# Antibody swaps against a YhcH/YjgK/YiaL family protein

The target is a YhcH/YjgK/YiaL family protein from Opitutaceae: MIFDTLANARRYAGLHPGFDASFDYLRRFDHATPDGRHDIDGDRIYALVQSYETRPAEAPDKFFETHRRYIDIQYLVAGEEAIPCVPAARLTTQQTYDAQRDLLLYTDCMHETPALSEFCPGDFAIYFPEDAHKPGCTLRPGHSANVRKIVIKIAV

The starting Fv, numbered sequentially along its heavy (HC) and light (LC) chains: VH: QVQLQQWGAGLLKPSETLSLTCAVYGGSFSRAFFSWIRQPPGKGLEWIGEIGYRGTTYYNPSLKSRVTISVDTSKNQFSLKLSSVTAADTAVYYCAREARLKSGEIESNWGQGTLVTVSS VL: DVVMTQSPLSLPVTPGEPASISCRSSQSLEDFSELLRLDWYLQKPGQSPQLLIYLESNRLSGVPDRFSGSGSGTDFTLKISRVEAEDVGVYYCMQTLKFNRTFGQGTKVEIK

Backbone model:
């Protein structure tokens, strides 16, 4: 898992051939772009522009998740968000892998303290298939924030 | 096993404060969320708000200025206060608990309900 | 607020026959992880509501397998494969996409 600001993204570009195009998309992002899917390189690299409310990380309906076919670059456009992260090997699966969604859900590990990334606009994280992450969590207790996020999906 | 018992005054005059308490028996108070839901007579359900086991609250925006939900962890209880009541607040009020077990299963438990009538 | 609309509002049934309840939301209930944030409740006569199905299709432990949920986007269905007498009551859908949860108006299932 990587957490940094977009100004520093260049140091990670060599980790995957899709990262340069992904970081270029983030730097050129037009805030008038509508929510939804925007292709960067077909199904190999695409962006999901999303808007949602944050929820408490400890809520029973919040899950850690992983993806098998894609790497996530999650970039905060507006608002605030916390994303806990734990190595997936330390968690128990909630359901079987959903190949249509490229999604595997996990229950919380009650004895693990996750690494916490606290996002401001301009921050990004990279989640690899082994990184169980819980997106959409409230950063400040009692403050459900409206978030605008870009999730870039990059084929492993 | 997990049971919720609720109590409080059932008859109020306009402008009074509704006050209800809910006790949790036989289940973990930790790692649970507690909510209040109401049902006006002959009508559907309305979510009032919730409080997490760590004390963080979330309220229905239409009620937020009048609602307080709190916990007393020493007694395994949580409560609802709704200020400045009117006849429109007449409803059956339910307390509810939701938790995720170590197995990954969801537990969902509701109190028996308390009819609160606000006189005209 | 997300508006939840149920149909039918009244559903007379014969025991042993299937039943189907529809719920429609004013906006997609698909969250950022593509989970469908829709729950189903049953309120039996004289009782408190009880959760049957969470996240569109997951039965709560102890809920009979004759209950099933399905849906996509804004359209959701609760099915009862063979109605039993104890299945009578009012069924509610509830969206959990927003922290401010909202319910459908209810579907009353009764023996005809």
């Amino acid at each position: 898992m990587i957490f940094d600001t977009l100004a520093n993204a260049r140091r990670y570009a060599g980790l995957h051939p899709g990262f340069d195009a992904s970081f270029d998309y983030l730097r050129r992002f037009d805030h008038a772009t509508p929510d939804g899917r925007h292709d960067i390189d077909g199904d190999r690299i695409y962006a999901l522009v999303q808007s949602y409310e944050t929820r408490p990380a400890e809520a029973p309906d919040k899950f850690f998740e992983t993806h098998r076919r894609y790497i996530d670059i999650q970039y905060l456009v507006a608002g605030e968000e916390a994303i806990p992260c734990v190595p997936a090997a330390r968690l128990t699966t909630q359901q079987t892998y959903d190949a249509q969604r490229d999604l595997l859900l996990y229950t919380d590990c009650m004895h693990e303290t996750p690494a916490l990334s606290e996002f401001c606009p301009g921050d990004f994280a990279i989640y690899f298939p082994e990184d169980a992450h819980k997106p959409g969590c409230t950063l400040r207790p009692g403050h459900s924030a409206n978030v605008r996020k870009i999730v870039i999906k990059i084929a492993v | 096993q997990v049971q919720l018992q609720q109590w409080g005054a059932g008859l109020l005059k306009p402008s009074e404060t509704l006050s209800l308490t809910c006790a949790v028996y036989g289940g973990s108070f930790s790692r649970a969320f507690f909510s209040w839901i109401r049902q006006p007579p002959g009508k559907g359900l309305e979510w009032i708000g919730e409080i997490g086991y760590r004390g963080t609250t979330y309220y229905n925006p239409s009620l937020k200025s009048r609602v307080t939900i709190s916990v007393d962890t020493s007694k395994n209880q949580f409560s609802l206060k709704l200020s400045s009541v009117t006849a429109a607040d007449t409803a059956v009020y339910y307390c509810a608990r939701e938790a995720r077990l170590k197995s990954g299963e969801i537990e969902s438990n509701w109190g028996q309900g308390t009819l609160v009538t606000v006189s005209s | 607020d997300v508006v939840m609309t149920q149909s039918p509002l009244s559903l007379p049934v014969t025991p042993g026959e299937p039943a189907s309840i529809s719920c429609r939301s004013s906006q997609s209930l698909e969250d950022f992880s593509e989970l469908l944030r829709l729950d189903w409740y049953l309120q039996k006569p004289g009782q408190s509501p009880q959760l049957l199905i969470y996240l569109e299709s997951n039965r709560l432990s102890g809920v009979p397998d004759r209950f099933s949920g399905s849906g996509s986007g804004t359209d959701f269905t609760l099915k009862i494969s063979r109605v039993e007498a104890e299945d009578v009551g009012v069924y509610y859908c509830m969206q959990t996409l927003k922290f401010n949860r909202t319910f459908g108006q209810g579907t009353k299932v009764e023996i005809k």

Every structure here is modelled, and every effect on binding is a computational judgment of that predicted interface rather than a measurement.

## LC CDR1 and the interface edge

The first variant combines LC S33→E, L36→H and R37→A, and is predicted to destabilize the complex. LC S33 hydrogen-bonds to target E65, whereas glutamate sets a like charge beside it, despite adding a backbone bond to target R101. Alanine removes LC R37's salt bridge and hydrogen bond to target D61. LC position 36 has little contact either way, so poorer pairing with these acids is the likely cost.

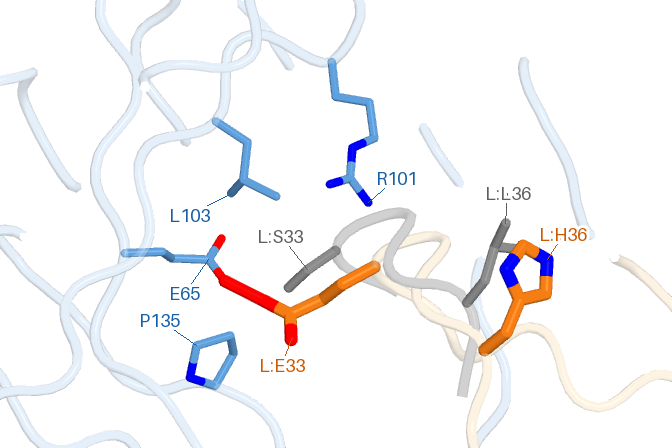
LC S33→E and L36→H near target E65, R101, L103 and P135, with old side chains gray, new ones orange and target residues blue. Here and below, any dashes link polar atoms that lie close in one sampled model; the text goes by what most predictions agree on, which may be fewer bonds.

HC T56→V with LC F99→Y is predicted to stabilize the complex, and becomes the parent sequence. Both positions keep their partners: HC V56 rests on target P141, and LC Y99 lies against target E53 and S144, retaining its backbone bond to the former. Valine may suit the nonpolar proline ring better, but the contacts don't explain the gain or single out either swap.

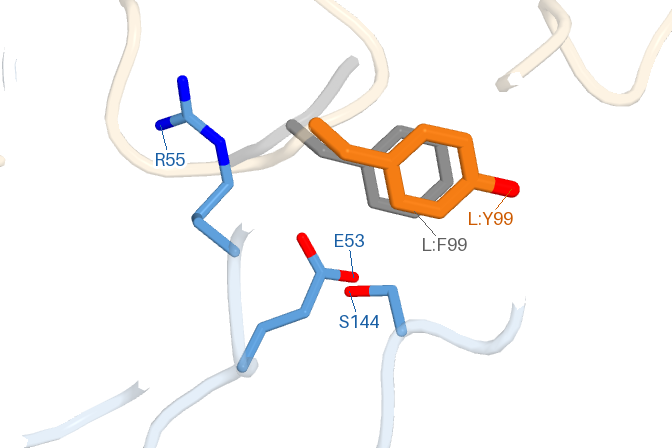
LC F99→Y beside target E53, R55 and S144.

## Around the target's P56–F63 loop

With HC F33→R, HC E105→N and LC T96→D, the prediction is strong destabilization. HC F33 covers target P56, E58, A59 and P60. Arginine keeps only the last, bridging to target D61 but approaching the positive target R55. LC D96 likewise meets both charges, and HC position 105 has no stable contact. The new salt bridges apparently cannot replace aromatic packing.

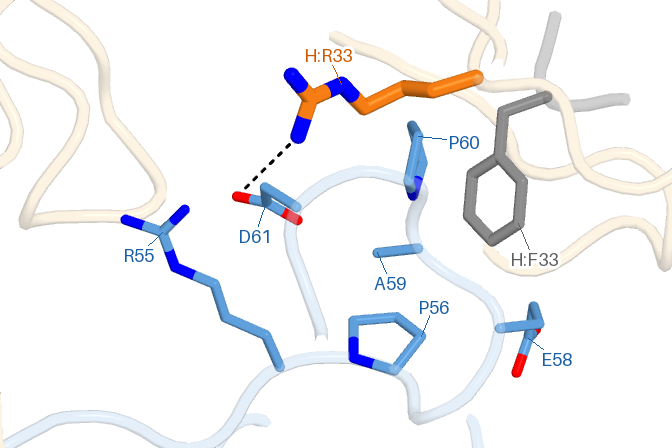
HC F33→R among target R55, P56 and E58–D61.

HC F33→Y, LC S33→L and LC L35→K are predicted to destabilize the complex severely. The model cannot place this variant reliably, so its contacts are unknown. Chemically, leucine cannot reproduce serine's bond to target E65, and lysine brings charge to a position that lay against target leucines.

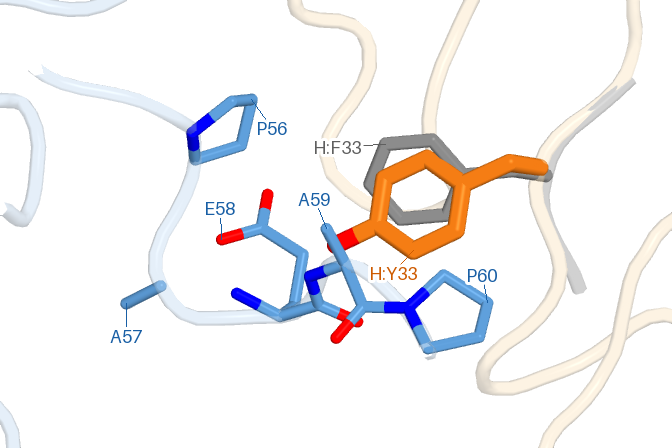
HC F33→Y, overlaid on the parent's pose, with target P56–P60.

Next come HC F33→E, HC G104→A and LC L55→A, with a large predicted loss of stability. HC E33 gives up target P56 and E58, while LC A55 no longer reaches target F63. HC A104 picks up target Q95, probably too little to offset the lost hydrophobic packing.

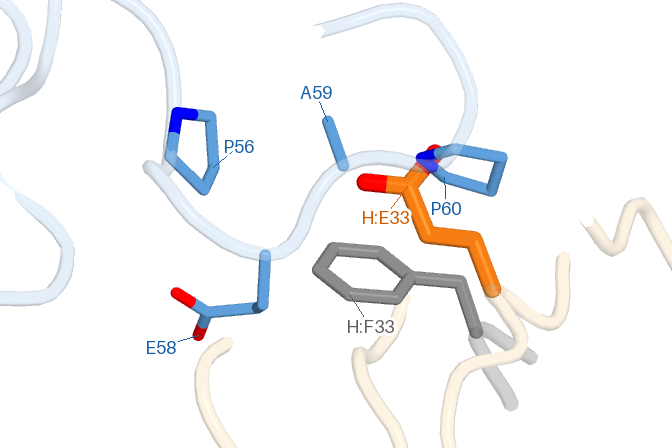
HC F33→E facing target P56, E58, A59 and P60.

Pairing HC F33→Y with LC E34→G is predicted to destabilize the complex. Tyrosine keeps phenylalanine's partners, and glycine keeps the backbone bond to target R101 without the packing. However, HC V56 slips off target P141, and HC E98 and I106 off target P60, suggesting a shift in how the heavy chain sits.

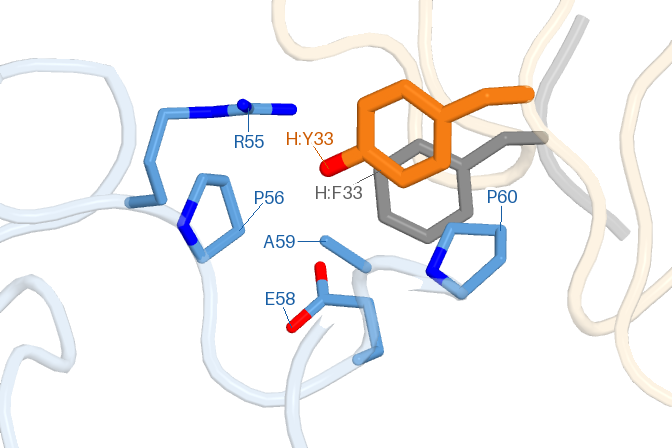
HC F33→Y with target R55, P56 and E58–P60.

For HC R100→K plus LC L55→N, the complex is predicted to be much less stable. Lysine still lies against target P60 and F63, moves its hydrogen bond from the backbone of target P60 to that of K62, and forms a salt bridge with target D108. That looks like a fair exchange, so suspicion falls on LC N55, which loses target F63.

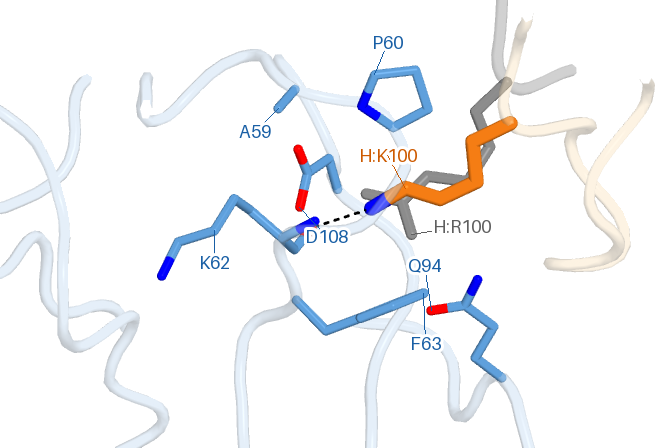
HC R100→K near target P60, K62, F63 and D108.

HC S103→N and LC E34→G leave predicted stability essentially unchanged, and the parent sequence stays. HC position 103 has no lasting contact, and LC G34 still bonds to target R101 through its backbone. The glutamate side chain seems dispensable, which points to HC F33→Y as the liability in the earlier pairing.

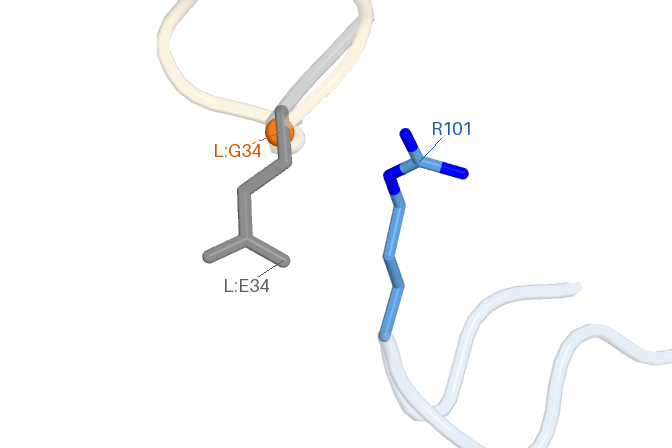
LC E34→G beside target R101.

Combining HC F33→Y with LC S33→P is predicted to destabilize the complex greatly, and no trustworthy pose emerges. Proline lacks the hydroxyl that bonds to target E65 and could distort LC CDR1, although that is only chemical inference.

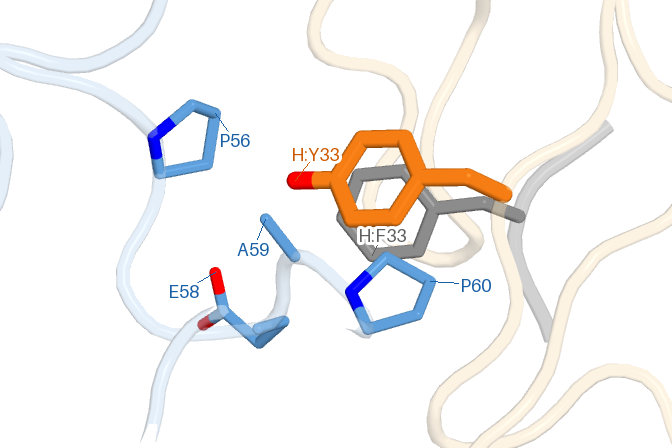
HC F33→Y shown with target P56, E58, A59 and P60.

The variant carrying HC R100→L, LC S33→N and LC T96→E is predicted to destabilize the complex. Leucine still covers target P60 and F63 and adds T107, but its side chain cannot hydrogen-bond. Asparagine preserves the bond to target E65. Plausible costs are LC E96 approaching the like-charged target D61, and LC L55 leaving target F63.

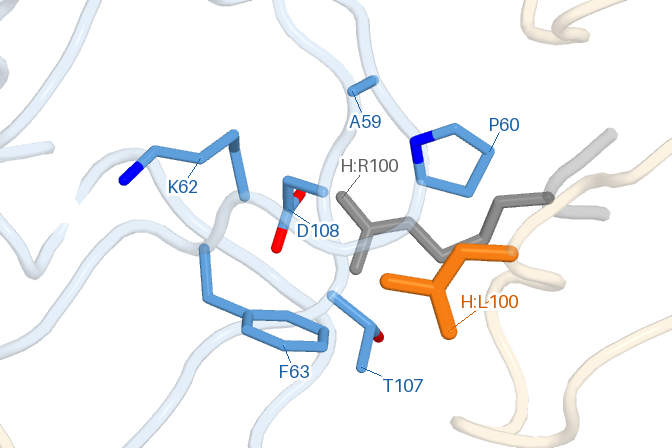
HC R100→L among target P60, K62, F63, T107 and D108.

HC F33→D, LC T96→Q and LC L97→F together give a large predicted destabilization. The short aspartate touches only target P60, and HC Y58 loses its packing against target G142. LC Q96 retains the backbone bond to target R55 and LC F97 merely grazes the surface, so the missing HC ring is the likeliest cause.

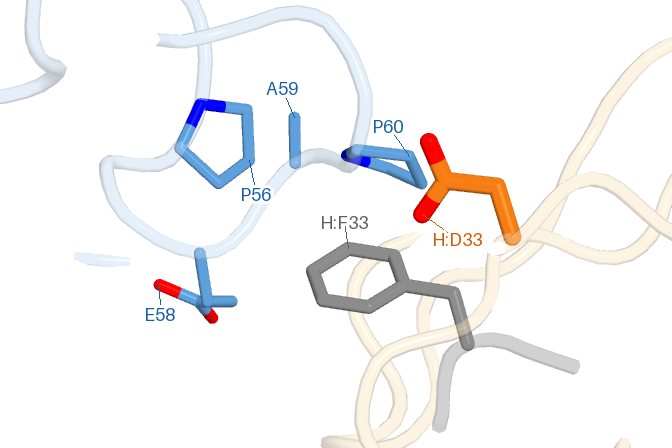
HC F33→D opposite target P56, E58, A59 and P60.

## The target's Y52 patch and the HC aromatics

HC E98→R, LC F32→P and LC E56→A are predicted to stabilize the complex, and all three enter the parent sequence. LC P32 keeps the backbone bond to target Q50 and the packing against target Y52 and P135, giving up G136. HC R98 still meets target P60, and LC A56 makes no stable contact. The gain comes even though HC R100 loses its bond to target P60. Proline may stiffen the loop, and shedding two acids may suit the target's nearby carboxylates, but neither effect is isolated.

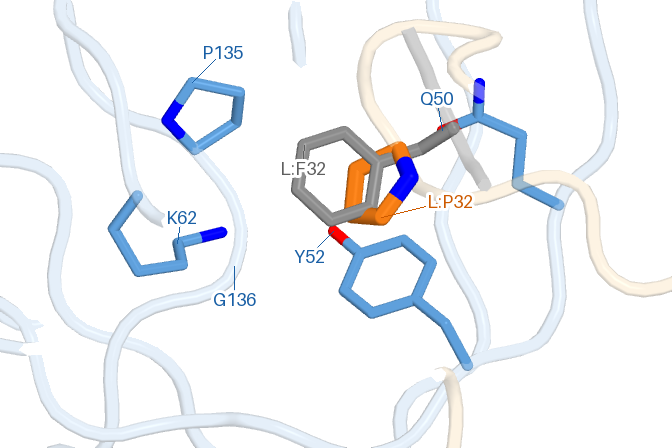
LC F32→P with target Q50, Y52, K62, P135 and G136.

On this new parent sequence, HC F33→Y with HC G104→L is predicted to destabilize the complex. Tyrosine adds a hydrogen bond to target E58, and leucine spreads across target F63, Q95 and L105–T107, where glycine hardly made contact. These richer contacts don't explain the result.

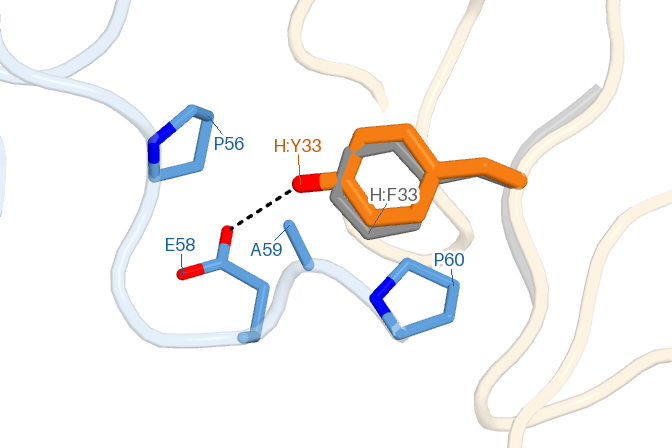
HC F33→Y alongside target P56, E58, A59 and P60.

When HC F33→Y accompanies HC Y53→N, predicted stability falls. HC Y33 now reaches only target A59 and P60, and asparagine just brushes target E58, where HC Y53 had packed. The two original rings probably cover this loop more snugly.

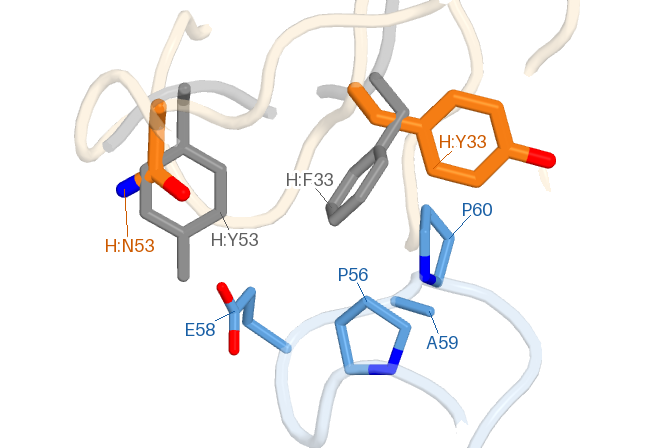
HC F33→Y and Y53→N around target P56, E58, A59 and P60.

Swapping HC Y58→I and LC R101→Q is predicted to destabilize the complex sharply. HC Y58 spans target P56 and G142 and hydrogen-bonds to the latter's backbone. Isoleucine does none of this, and HC V56 also loses target P141. Glutamine removes a like charge near target R55, but any relief appears to be outweighed.

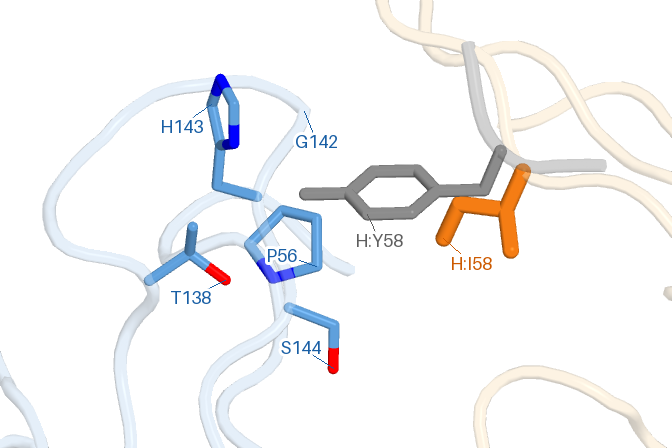
HC Y58→I near target P56, T138 and G142–S144.

## LC CDR1 and the HC periphery

LC D31→Y with LC S33→G yields a far less stable predicted complex. Tyrosine packs against target Q50, which aspartate only skimmed, but LC P32 loses its backbone bond there. Glycine gives up the bond to target E65, and LC R37 loses packing against target D61. The loop's polar anchors seem to matter more than the added ring.

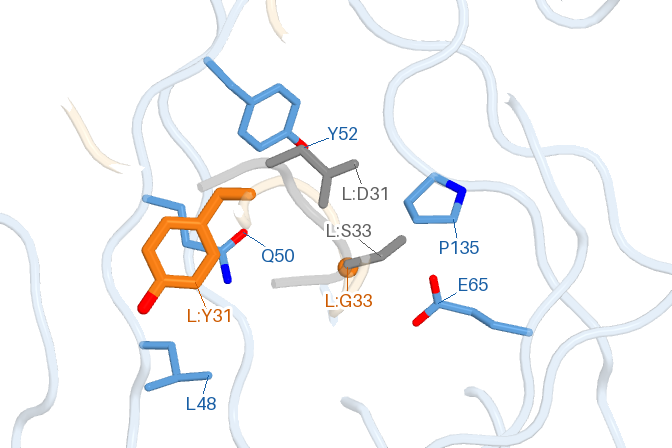
LC D31→Y and S33→G with target L48, Q50, Y52, E65 and P135.

HC T57→S and HC S103→D make no appreciable difference to predicted stability and are not kept. HC position 57 grazes target G142 either way, and HC D103 sheds only a faint contact with target T107, so little appears to be at stake.

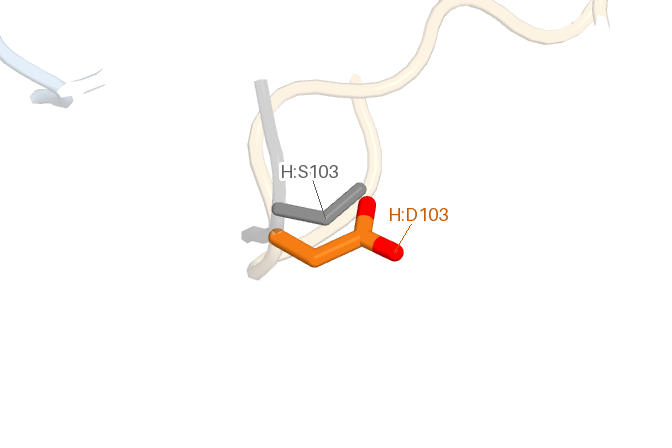
HC S103→D, with no target residue close enough to draw.

## What the target wants

The best design carries HC T56→V, HC E98→R, LC F32→P, LC E56→A and LC F99→Y. Its complex is confidently modelled and predicted to be much more stable than the starting one.

Its sequence is: VH: QVQLQQWGAGLLKPSETLSLTCAVYGGSFSRAFFSWIRQPPGKGLEWIGEIGYRGVTYYNPSLKSRVTISVDTSKNQFSLKLSSVTAADTAVYYCARRARLKSGEIESNWGQGTLVTVSS VL: DVVMTQSPLSLPVTPGEPASISCRSSQSLEDPSELLRLDWYLQKPGQSPQLLIYLASNRLSGVPDRFSGSGSGTDFTLKISRVEAEDVGVYYCMQTLKYNRTFGQGTKVEIK

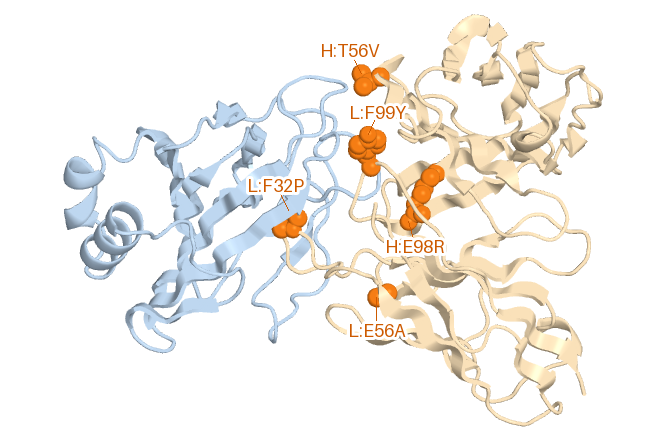
The whole final complex, with the target pale blue, the binder pale orange and side chains that differ from the start as orange spheres.

Because swaps always come in groups, preferences at single positions are inferences. The predictions favor phenylalanine at HC 33 over target P56–P60, flanked by tyrosines at HC 53 and 58, with HC R100 and a hydrophobic LC L55 against target F63. In LC CDR1 they favor a small hydrogen-bonding serine at 33 for target E65 and arginine at 37 for target D61.

LC positions 32, 34 and 99 bond through their backbones and accept the side-chain changes tried, while HC 57 and 103 look permissive. The predictions argue against charged residues or even tyrosine at HC 33, new acids beside target D61 or E65, and extra packing that comes at the expense of the existing anchors.